# Editing a nanobody against an ANTAR domain-containing protein

The target is an ANTAR domain-containing protein from Streptomyces: MDFAATPDTPPPDPAPAADREVRRLETEVAQLHEAVASHAVVDQAIGVVVALAKTTPADGFQVLREISQHTNVKLRAVAGHLIAWTQGRPLPPDVAQALDAVLRRVTPHPPEADPPGDTE

The starting nanobody, numbered sequentially along its chain, is: QLQLQESGPGLVKPSETLSLTCTVSGGSVNTVAYAWGWIRQPPGKGLEWIGHILAGIKTRYNPSLENRVTISVDTSKNQFSLKLSSVTAADTAVYYCAREAQIEEDIFRIDYRGQGTLVTVSS

The predicted pose of the binder on its target:
């Protein structure tokens, strides 16, 4: 908000200008809080992916991004769907299909190893 | 296309553990879309749901059996398994493995079932 006025116009009413600044700041605070909450939701969903795929948190984040890109669903929304799924809700079919495809590709399958056959 | 086939011993002694495996073909057990479950039918009685596992991590068991039941998944072999401990003659039944589709929150419906295998508990 500015309080400047030209010589040809009366100064704006200070009460409406102050109210507008408070609204702007409240919007900014709400946006910052939403960003923090969005990161927390994504972090929780990474934990779900880590459990499902038996993988690392870095890989888990990449899984979420890949699902988001494939489905054209926002990353936070994908994360929210996974969290709701842990609470008993079904996954949307497109998210489930994308997640299954990624899980089949990234889930580690230990190679068949020869038994440790050498004794020192 | 999807097929489920039960395998395991047909005869188990009382107090021992009943162990069955279901082999899945035409689909993957590694999925978040379906739960993999076990049901049984004792002679002359109705079907009894034993339990299921969803995504290899979320288990639900029939409360009447839950202290004795373990269901697990082996994704490398595309199989899931039932272990029922401390069996008695009352556990004699035809055992079926099943795929369950979620239709509502915490509500599932069987959409595929195996052929069934008789397990007799006998001294």
């Amino acid at each position: 908000m500015d309080f400047a006025a030209t010589p040809d116009t009366p100064p704006p009413d200070p009460a409406p200008a102050a109210d507008r600044e408070v609204r702007r700041l409240e919007t900014e605070v709400a946006q910052l809080h939403e960003a923090v909450a969005s990161h927390a939701v994504v972090d929780q969903a990474i934990g779900v992916v880590v459990a499902l795929a038996k993988t690392t948190p870095a890989d888990g984040f990449q899984v979420l991004r890949e699902i988001s890109q494939h489905t054209n669903v926002k990353l936070r929304a994908v994360a929210g769907h996974l969290i709701a799924w842990t609470q008993g809700r079904p996954l949307p079919p497109d998210v489930a299909q994308a997640l299954d495809a990624v899980l089949r590709r990234v889930t580690p399958h230990p190679p068949e190893a020869d038994p440790p056959g050498d004794t020192e | 296309q999807l097929q489920l086939q039960e395998s395991g011993p047909g005869l188990v002694k009382p107090s021992e553990t009943l162990s069955l495996t279901c082999t899945v073909s035409g689909g993957s057990v590694n999925t978040v879309a379906y739960a993999w479950g076990w049901i049984r039918q004792p002679p002359g009685k109705g079907l009894e749901w034993i339990g299921h596992i969803l995504a290899g991590i979320k288990t639900r068991y029939n409360p009447s059996l839950e202290n004795r039941v373990t269901i697990s998944v082996d994704t490398s072999k595309n199989q899931f398994s039932l272990k029922l401990s401390s069996v008695t003659a009352a556990d004699t039944a035809v055992y079926y493995c099943a795929r369950e589709a979620q239709i509502e929150e915490d509500i599932f419906r069987i959409d595929y079932r195996g052929q069934g295998t008789l397990v007799t508990v006998s001294s």

All structures and effects on binding described here are computed predictions, not laboratory measurements.

## Step 1: A55->G

The starting design is our first baseline. Its A55, in CDR2, rests against target W85, and the edit removes its methyl group. After A55->G, the predicted affinity for the target is higher, and this variant becomes the baseline.

G55 only grazes target L52 and W85, so its own contacts do not explain the gain. Glycine takes up less room and allows backbone angles that other residues disfavor, which may help the loop settle against the target.

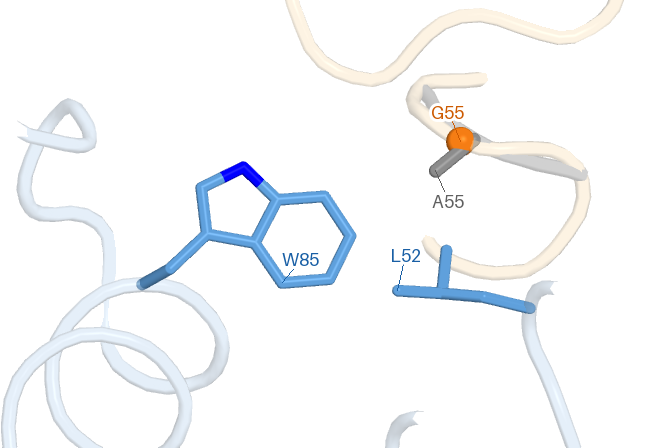
A55->G beside target L52 and W85, with the old binder overlaid on the new pose (old side chain gray, new residue orange, target residues blue). Throughout, dashed lines are the polar contacts of just the one model drawn; the text follows the consensus of the predictions, so the two can differ.

## Step 2: L54->D

The neighboring CDR2 residue, L54, also lies against target W85. With aspartate in its place, predicted affinity is far lower than the baseline's, so L54 stays.

The variant has no reliably modelled binding position. Aspartate is shorter than leucine and negatively charged, so it probably gives up hydrophobic contact with the tryptophan ring while paying a price to shed water.

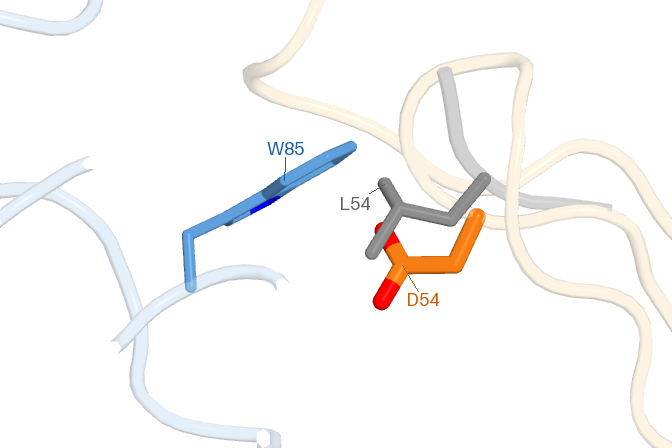
L54->D near target W85, with the variant overlaid on the earlier design's pose.

## Step 3: G55->Y

Binder G55, in light contact with target L52 and W85, becomes tyrosine. The G55->Y mutant is expected to bind much less avidly than the baseline, and we keep glycine.

Its placement on the target is uncertain. An aromatic ring could suit these hydrophobic neighbors in principle, but the loop may lack the room or depend on glycine's backbone freedom.

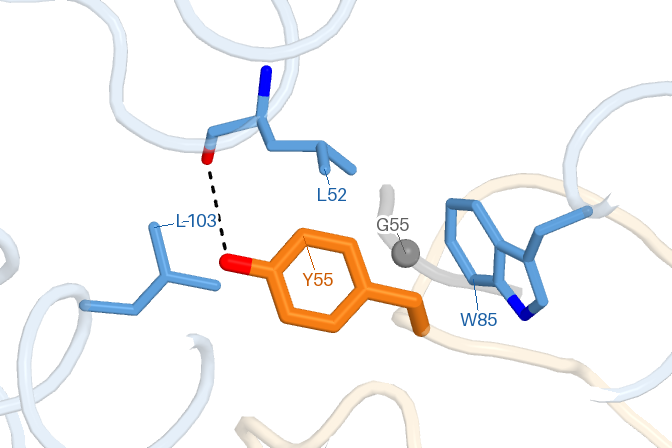
G55->Y with target L52, W85 and L103.

## Step 4: T31->Q

In CDR1, T31 forms a hydrogen bond with D100, on a target helix. Swapping in glutamine is predicted to leave the nanobody a weaker binder, so T31 remains.

No dependable pose shows where the glutamine goes. It can also donate hydrogen bonds, but its longer, more flexible side chain may hold the donor less well at the distance target D100 requires.

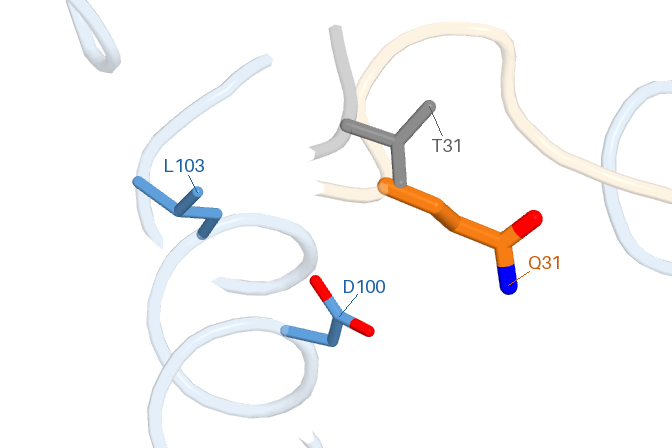
T31->Q with target D100 and L103.

## Step 5: K58->Y

K58, in CDR2, lies along target W85 and T86 and donates a hydrogen bond to the W85 backbone. After K58->Y, the computed affinity is lower than the baseline's, and lysine is retained.

Tyrosine still contacts both residues but lacks the hydrogen bond. Elsewhere, binder I57 loses its packing against target A51 and W85, while binder N30 gains a hydrogen bond to the backbone of target L103. The losses in CDR2 apparently outweigh that gain.

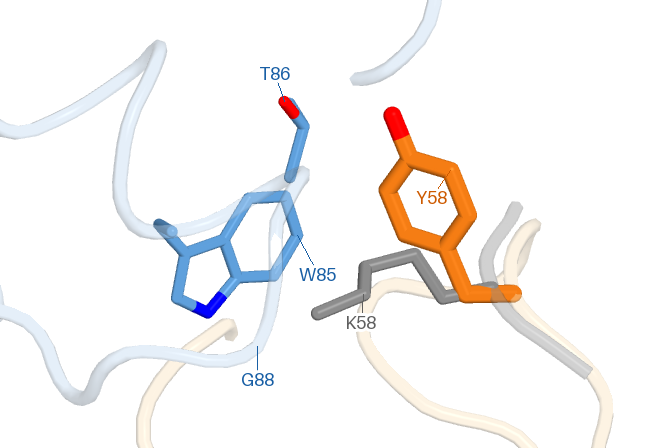
K58->Y with target W85, T86 and G88.

## Step 6: V32->H

V32, in CDR1, nestles among target L52, W85, L91, A96 and L99, and its backbone hydrogen-bonds to target D100. For variant V32->H, modelled affinity is far below the baseline's. Valine stays.

The complex cannot be predicted with confidence. Histidine is larger and more polar than valine, and is probably a poor match for this hydrophobic pocket.

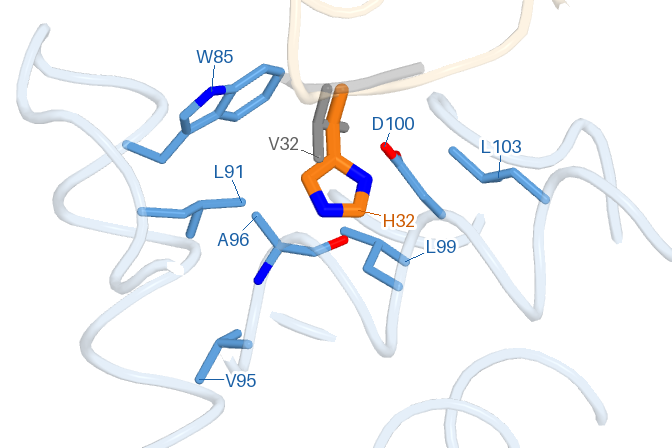
V32->H overlaid on the earlier design's pose, among target residues including W85, L91, A96, L99 and D100.

## Step 7: N30->W

N30, in CDR1, makes a hydrogen bond to T107 in a target loop. The N30->W mutant is predicted to bind about as well as the baseline, and the edit is not carried forward.

Tryptophan lies against target L103, R104 and T107. The added packing may be offset by the lost hydrogen bond and the cost of accommodating a large, rigid ring. Touching more of the target need not improve a design.

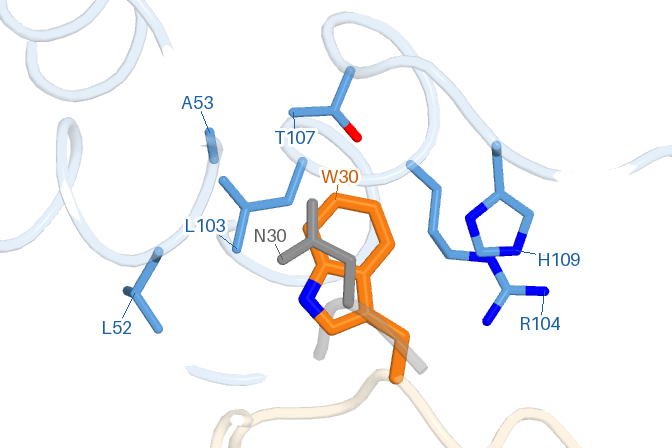
N30->W with nearby target residues, including L103, R104 and T107.

## Step 8: I57->V

In the baseline, I57 of CDR2 fits against target A51, L52 and W85. Swapping in valine, which is one carbon smaller, is expected to make the nanobody a much weaker binder. We keep I57.

There is no trustworthy pose to explain so large an effect. One possibility is that isoleucine's extra reach is needed to seat CDR2 on this hydrophobic patch.

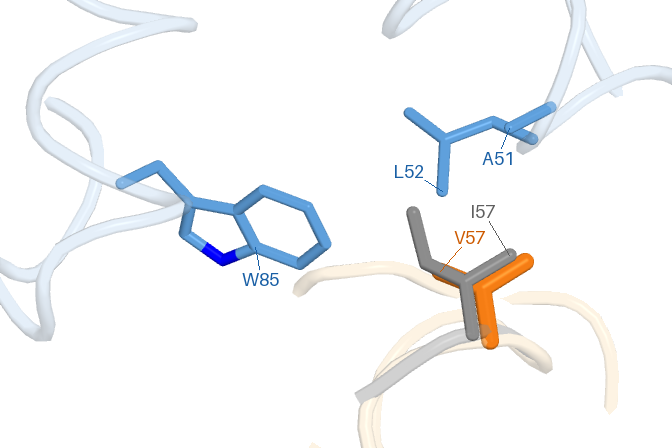
I57->V with target A51, L52 and W85.

## Step 9: G55->D

This edit puts a short, acidic side chain at binder G55, which skims target L52 and W85. After G55->D, predicted affinity is far lower, and the baseline is unchanged.

The new contacts cannot be assigned reliably. A charge beside hydrophobic residues is probably costly, but alanine and tyrosine also trail glycine, so simply having a side chain may be the problem.

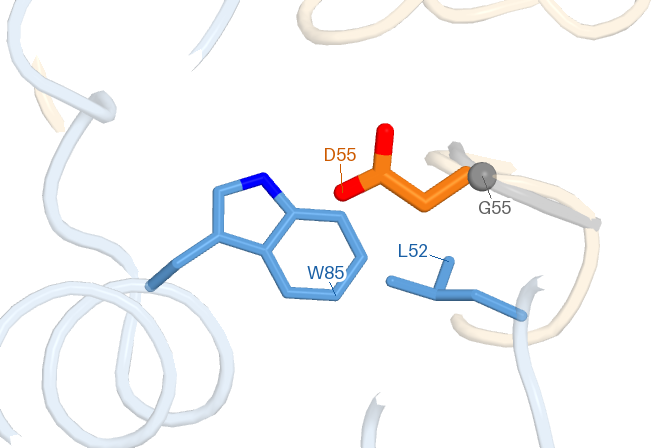
G55->D near target L52 and W85, with the variant placed on the earlier design's pose.

## Step 10: Q102->Y

In CDR3, Q102 hydrogen-bonds to the backbone of target G88 and leans on target P90. Variant Q102->Y has a much lower computed affinity than the baseline, so glutamine remains.

Its binding geometry is unresolved. Tyrosine often stacks well on proline, but its hydroxyl probably cannot take the place of the glutamine amide at the backbone of this target loop.

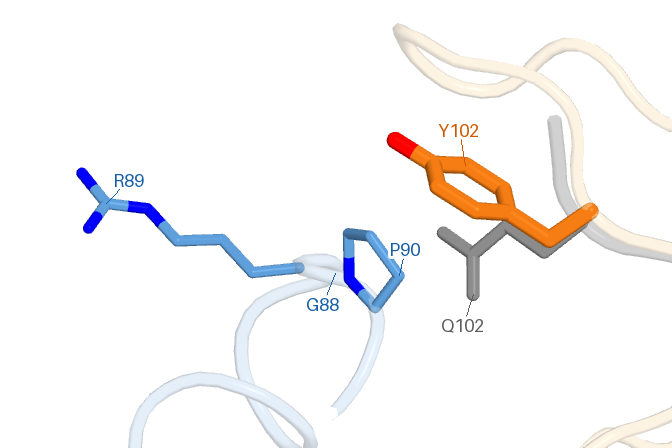
Q102->Y overlaid on the earlier design's pose, beside target G88, R89 and P90.

## Step 11: V32->I

We return to binder V32, in the pocket lined by target L52, W85, L91, A96 and L99. The V32->I mutant is expected to bind far less avidly than the baseline, and valine is kept.

No convincing pose emerges. Isoleucine preserves valine's hydrophobicity and branching, so the added carbon is the likely difficulty. Together with histidine, it suggests a pocket with little room to spare.

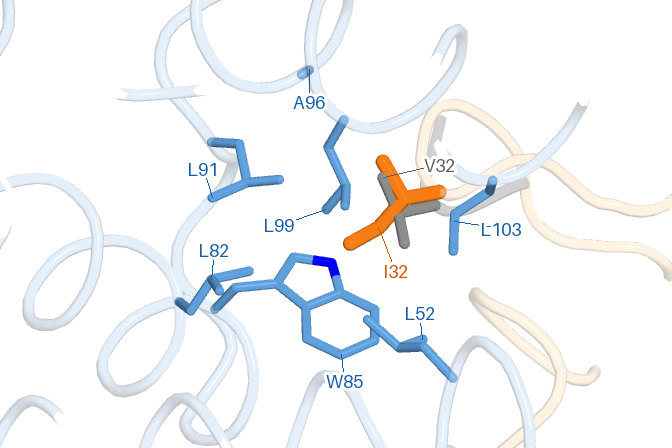
V32->I among target residues including L52, W85, L91, A96 and L99.

## Step 12: G55->R

Binder G55, at the edge of target L52 and W85, now receives a long, positively charged side chain. Swapping in arginine is predicted to give a far weaker binder than the baseline. Glycine stays.

The variant cannot be placed securely on the target. Since aspartate fares similarly, crowding or backbone strain is a likelier cause than the sign of the charge.

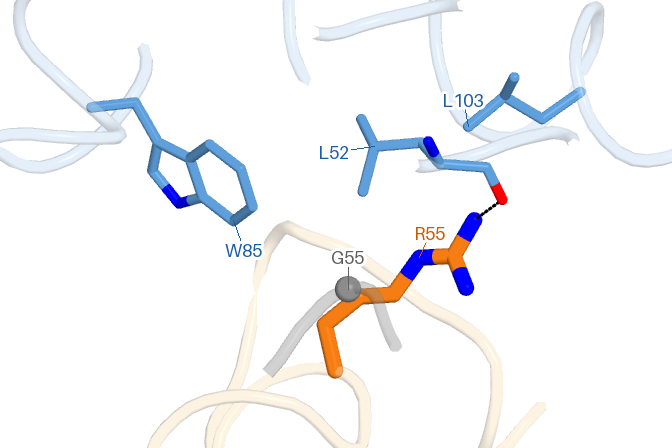
G55->R with target L52, W85 and L103.

## Step 13: K58->T

Binder K58 contacts target W85 and T86 and hydrogen-bonds to the W85 backbone. After K58->T, modelled affinity is far lower than the baseline's, so we retain lysine.

The pose is too uncertain to interpret. Threonine may be too short for both the hydrogen bond and the packing, which would fit the milder loss with tyrosine, where the packing survives.

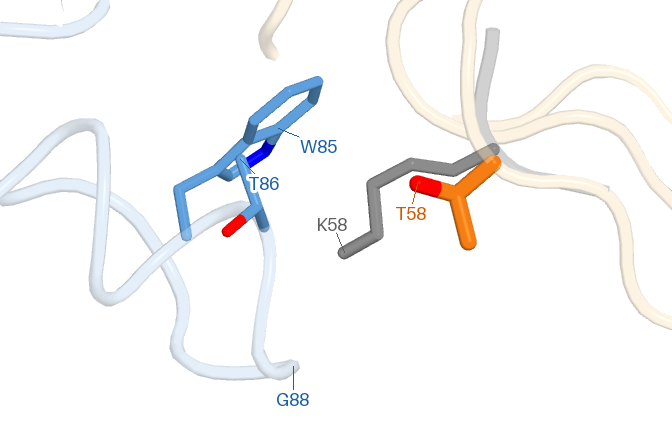
K58->T placed on the earlier design's pose, with target W85, T86 and G88.

## Step 14: N30->L

Binder N30, hydrogen-bonded to target T107, becomes leucine, which is similar in size but nonpolar. For variant N30->L, predicted affinity is far higher than the baseline's. The new baseline carries A55->G and N30->L.

L30 settles against target L103 and T107. Hydrophobic contact seems to be worth more here than the hydrogen bond, provided the shape fits. Tryptophan reaches these residues too without a net gain, so leucine's compactness may matter.

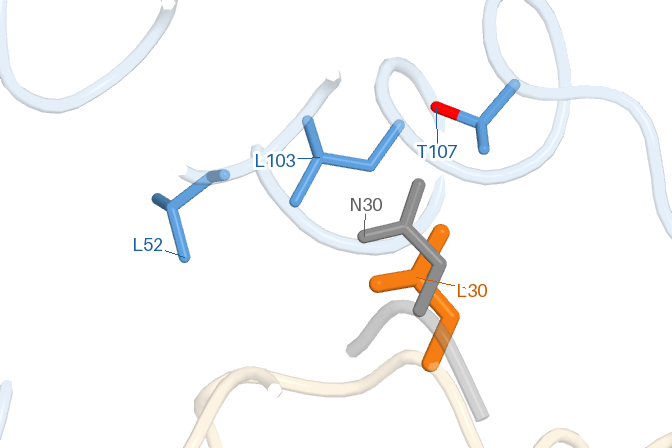
N30->L with target L52, L103 and T107.

## Step 15: G55->E

In this baseline, binder G55 still only brushes target L52 and W85. The G55->E mutant is predicted to bind much less avidly, and the edit is dropped.

No reliable arrangement of the complex is found. Glutamate carries its charge farther from the backbone than aspartate does, but that would not relieve crowding or strain at the base of the side chain.

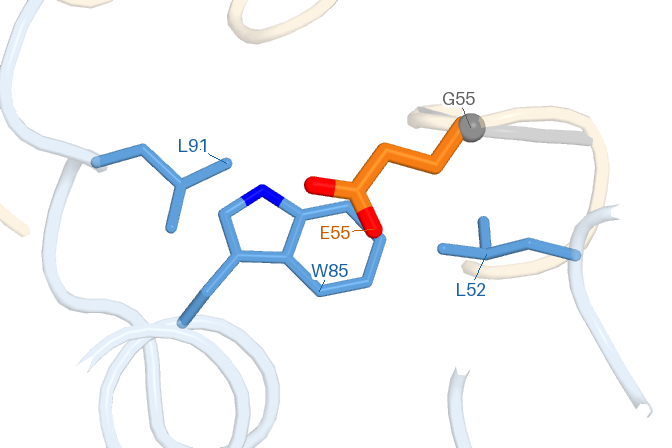
G55->E overlaid on the earlier design's pose, near target L52, W85 and L91.

## Step 16: A33->S

A33, in CDR1, makes only glancing contact with target A96 and D100. Swapping in serine is expected to make the nanobody a stronger binder, and A33->S joins the baseline.

S33 forms a hydrogen bond to target D100, which binder T31 and the backbone of binder V32 already engage. The hydroxyl adds a partner for the carboxylate with little extra bulk. This probably outweighs a contact lost elsewhere, between binder N78 and target P110.

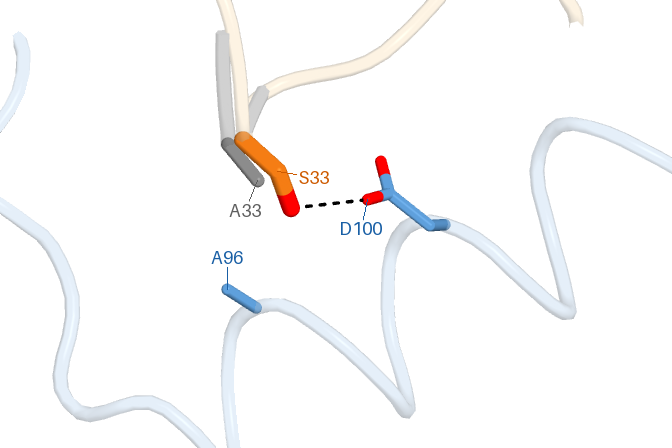
A33->S with target A96 and D100.

## Step 17: G55->V

Binder G55, lightly touching target L52 and W85, is replaced by a small, branched hydrophobic residue. After G55->V, computed affinity is far lower than the baseline's, so glycine remains.

Valine makes the same marginal contacts, while packing is lost elsewhere: binder L30 with target L103, binder V32 with target L52, and binder K58 with target T86. A side chain here seems to shift how both CDR1 and CDR2 sit, which could explain why every alternative tried trails glycine.

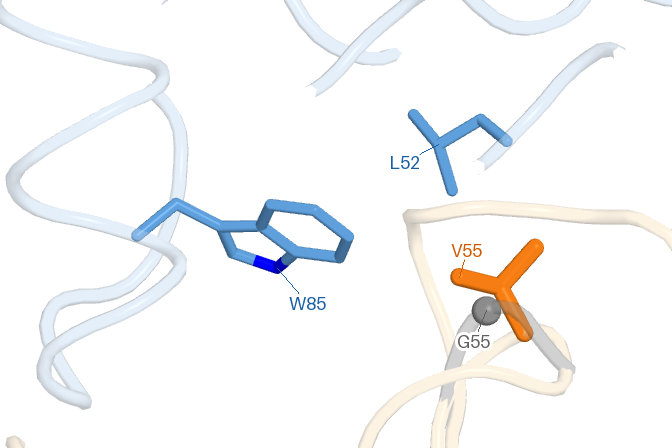
G55->V beside target L52 and W85, with the old binder overlaid on the new pose.

## The final design: N30->L, A33->S and A55->G

The highest-ranked variant is the baseline from step 16, which is predicted to bind far better than the starting design and has a confidently modelled interface.

Its sequence is: QLQLQESGPGLVKPSETLSLTCTVSGGSVLTVSYAWGWIRQPPGKGLEWIGHILGGIKTRYNPSLENRVTISVDTSKNQFSLKLSSVTAADTAVYYCAREAQIEEDIFRIDYRGQGTLVTVSS

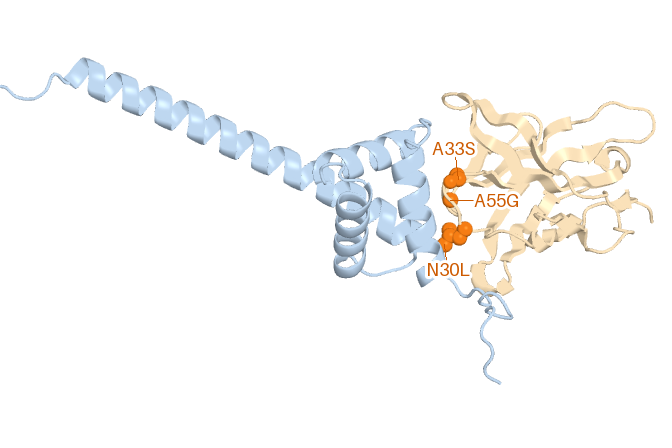
The whole final complex, with the target pale blue, the binder pale orange and the side chains that differ from the start as orange spheres.

## What this target wants from a binder

The predictions favor closely fitted aliphatic side chains on the hydrophobic surface around target L52 and W85. Binder V32 fills the pocket, I57 covers target A51, L52 and W85, and binder L54 rests on that same tryptophan. Within CDR2, glycine is preferred at position 55, probably because it lets its neighbors seat properly. At binder position 30, leucine suits target L103 and T107 better than asparagine or tryptophan does.

Around this core, the predictions favor polar groups with suitable reach. Target D100 takes hydrogen bonds from the small hydroxyl residues T31 and S33 of the binder and from its V32 backbone. In CDR3, Q102 and the backbone of D106 hydrogen-bond to the backbone of target G88, while binder E105 lies against target G88 and R89, although no edit tests E105 or D106. Lysine is the best residue tried at binder position 58, but the final model shows only its packing on target T86, so its earlier hydrogen bond may not be the whole reason.

On the binder, the predictions argue against adding a side chain at 55, enlarging V32, shortening I57 or K58, putting an acidic residue at 54, lengthening T31, and replacing K58 or Q102 with tyrosine. At positions 32 and 57, even one carbon's difference can sharply lower predicted affinity.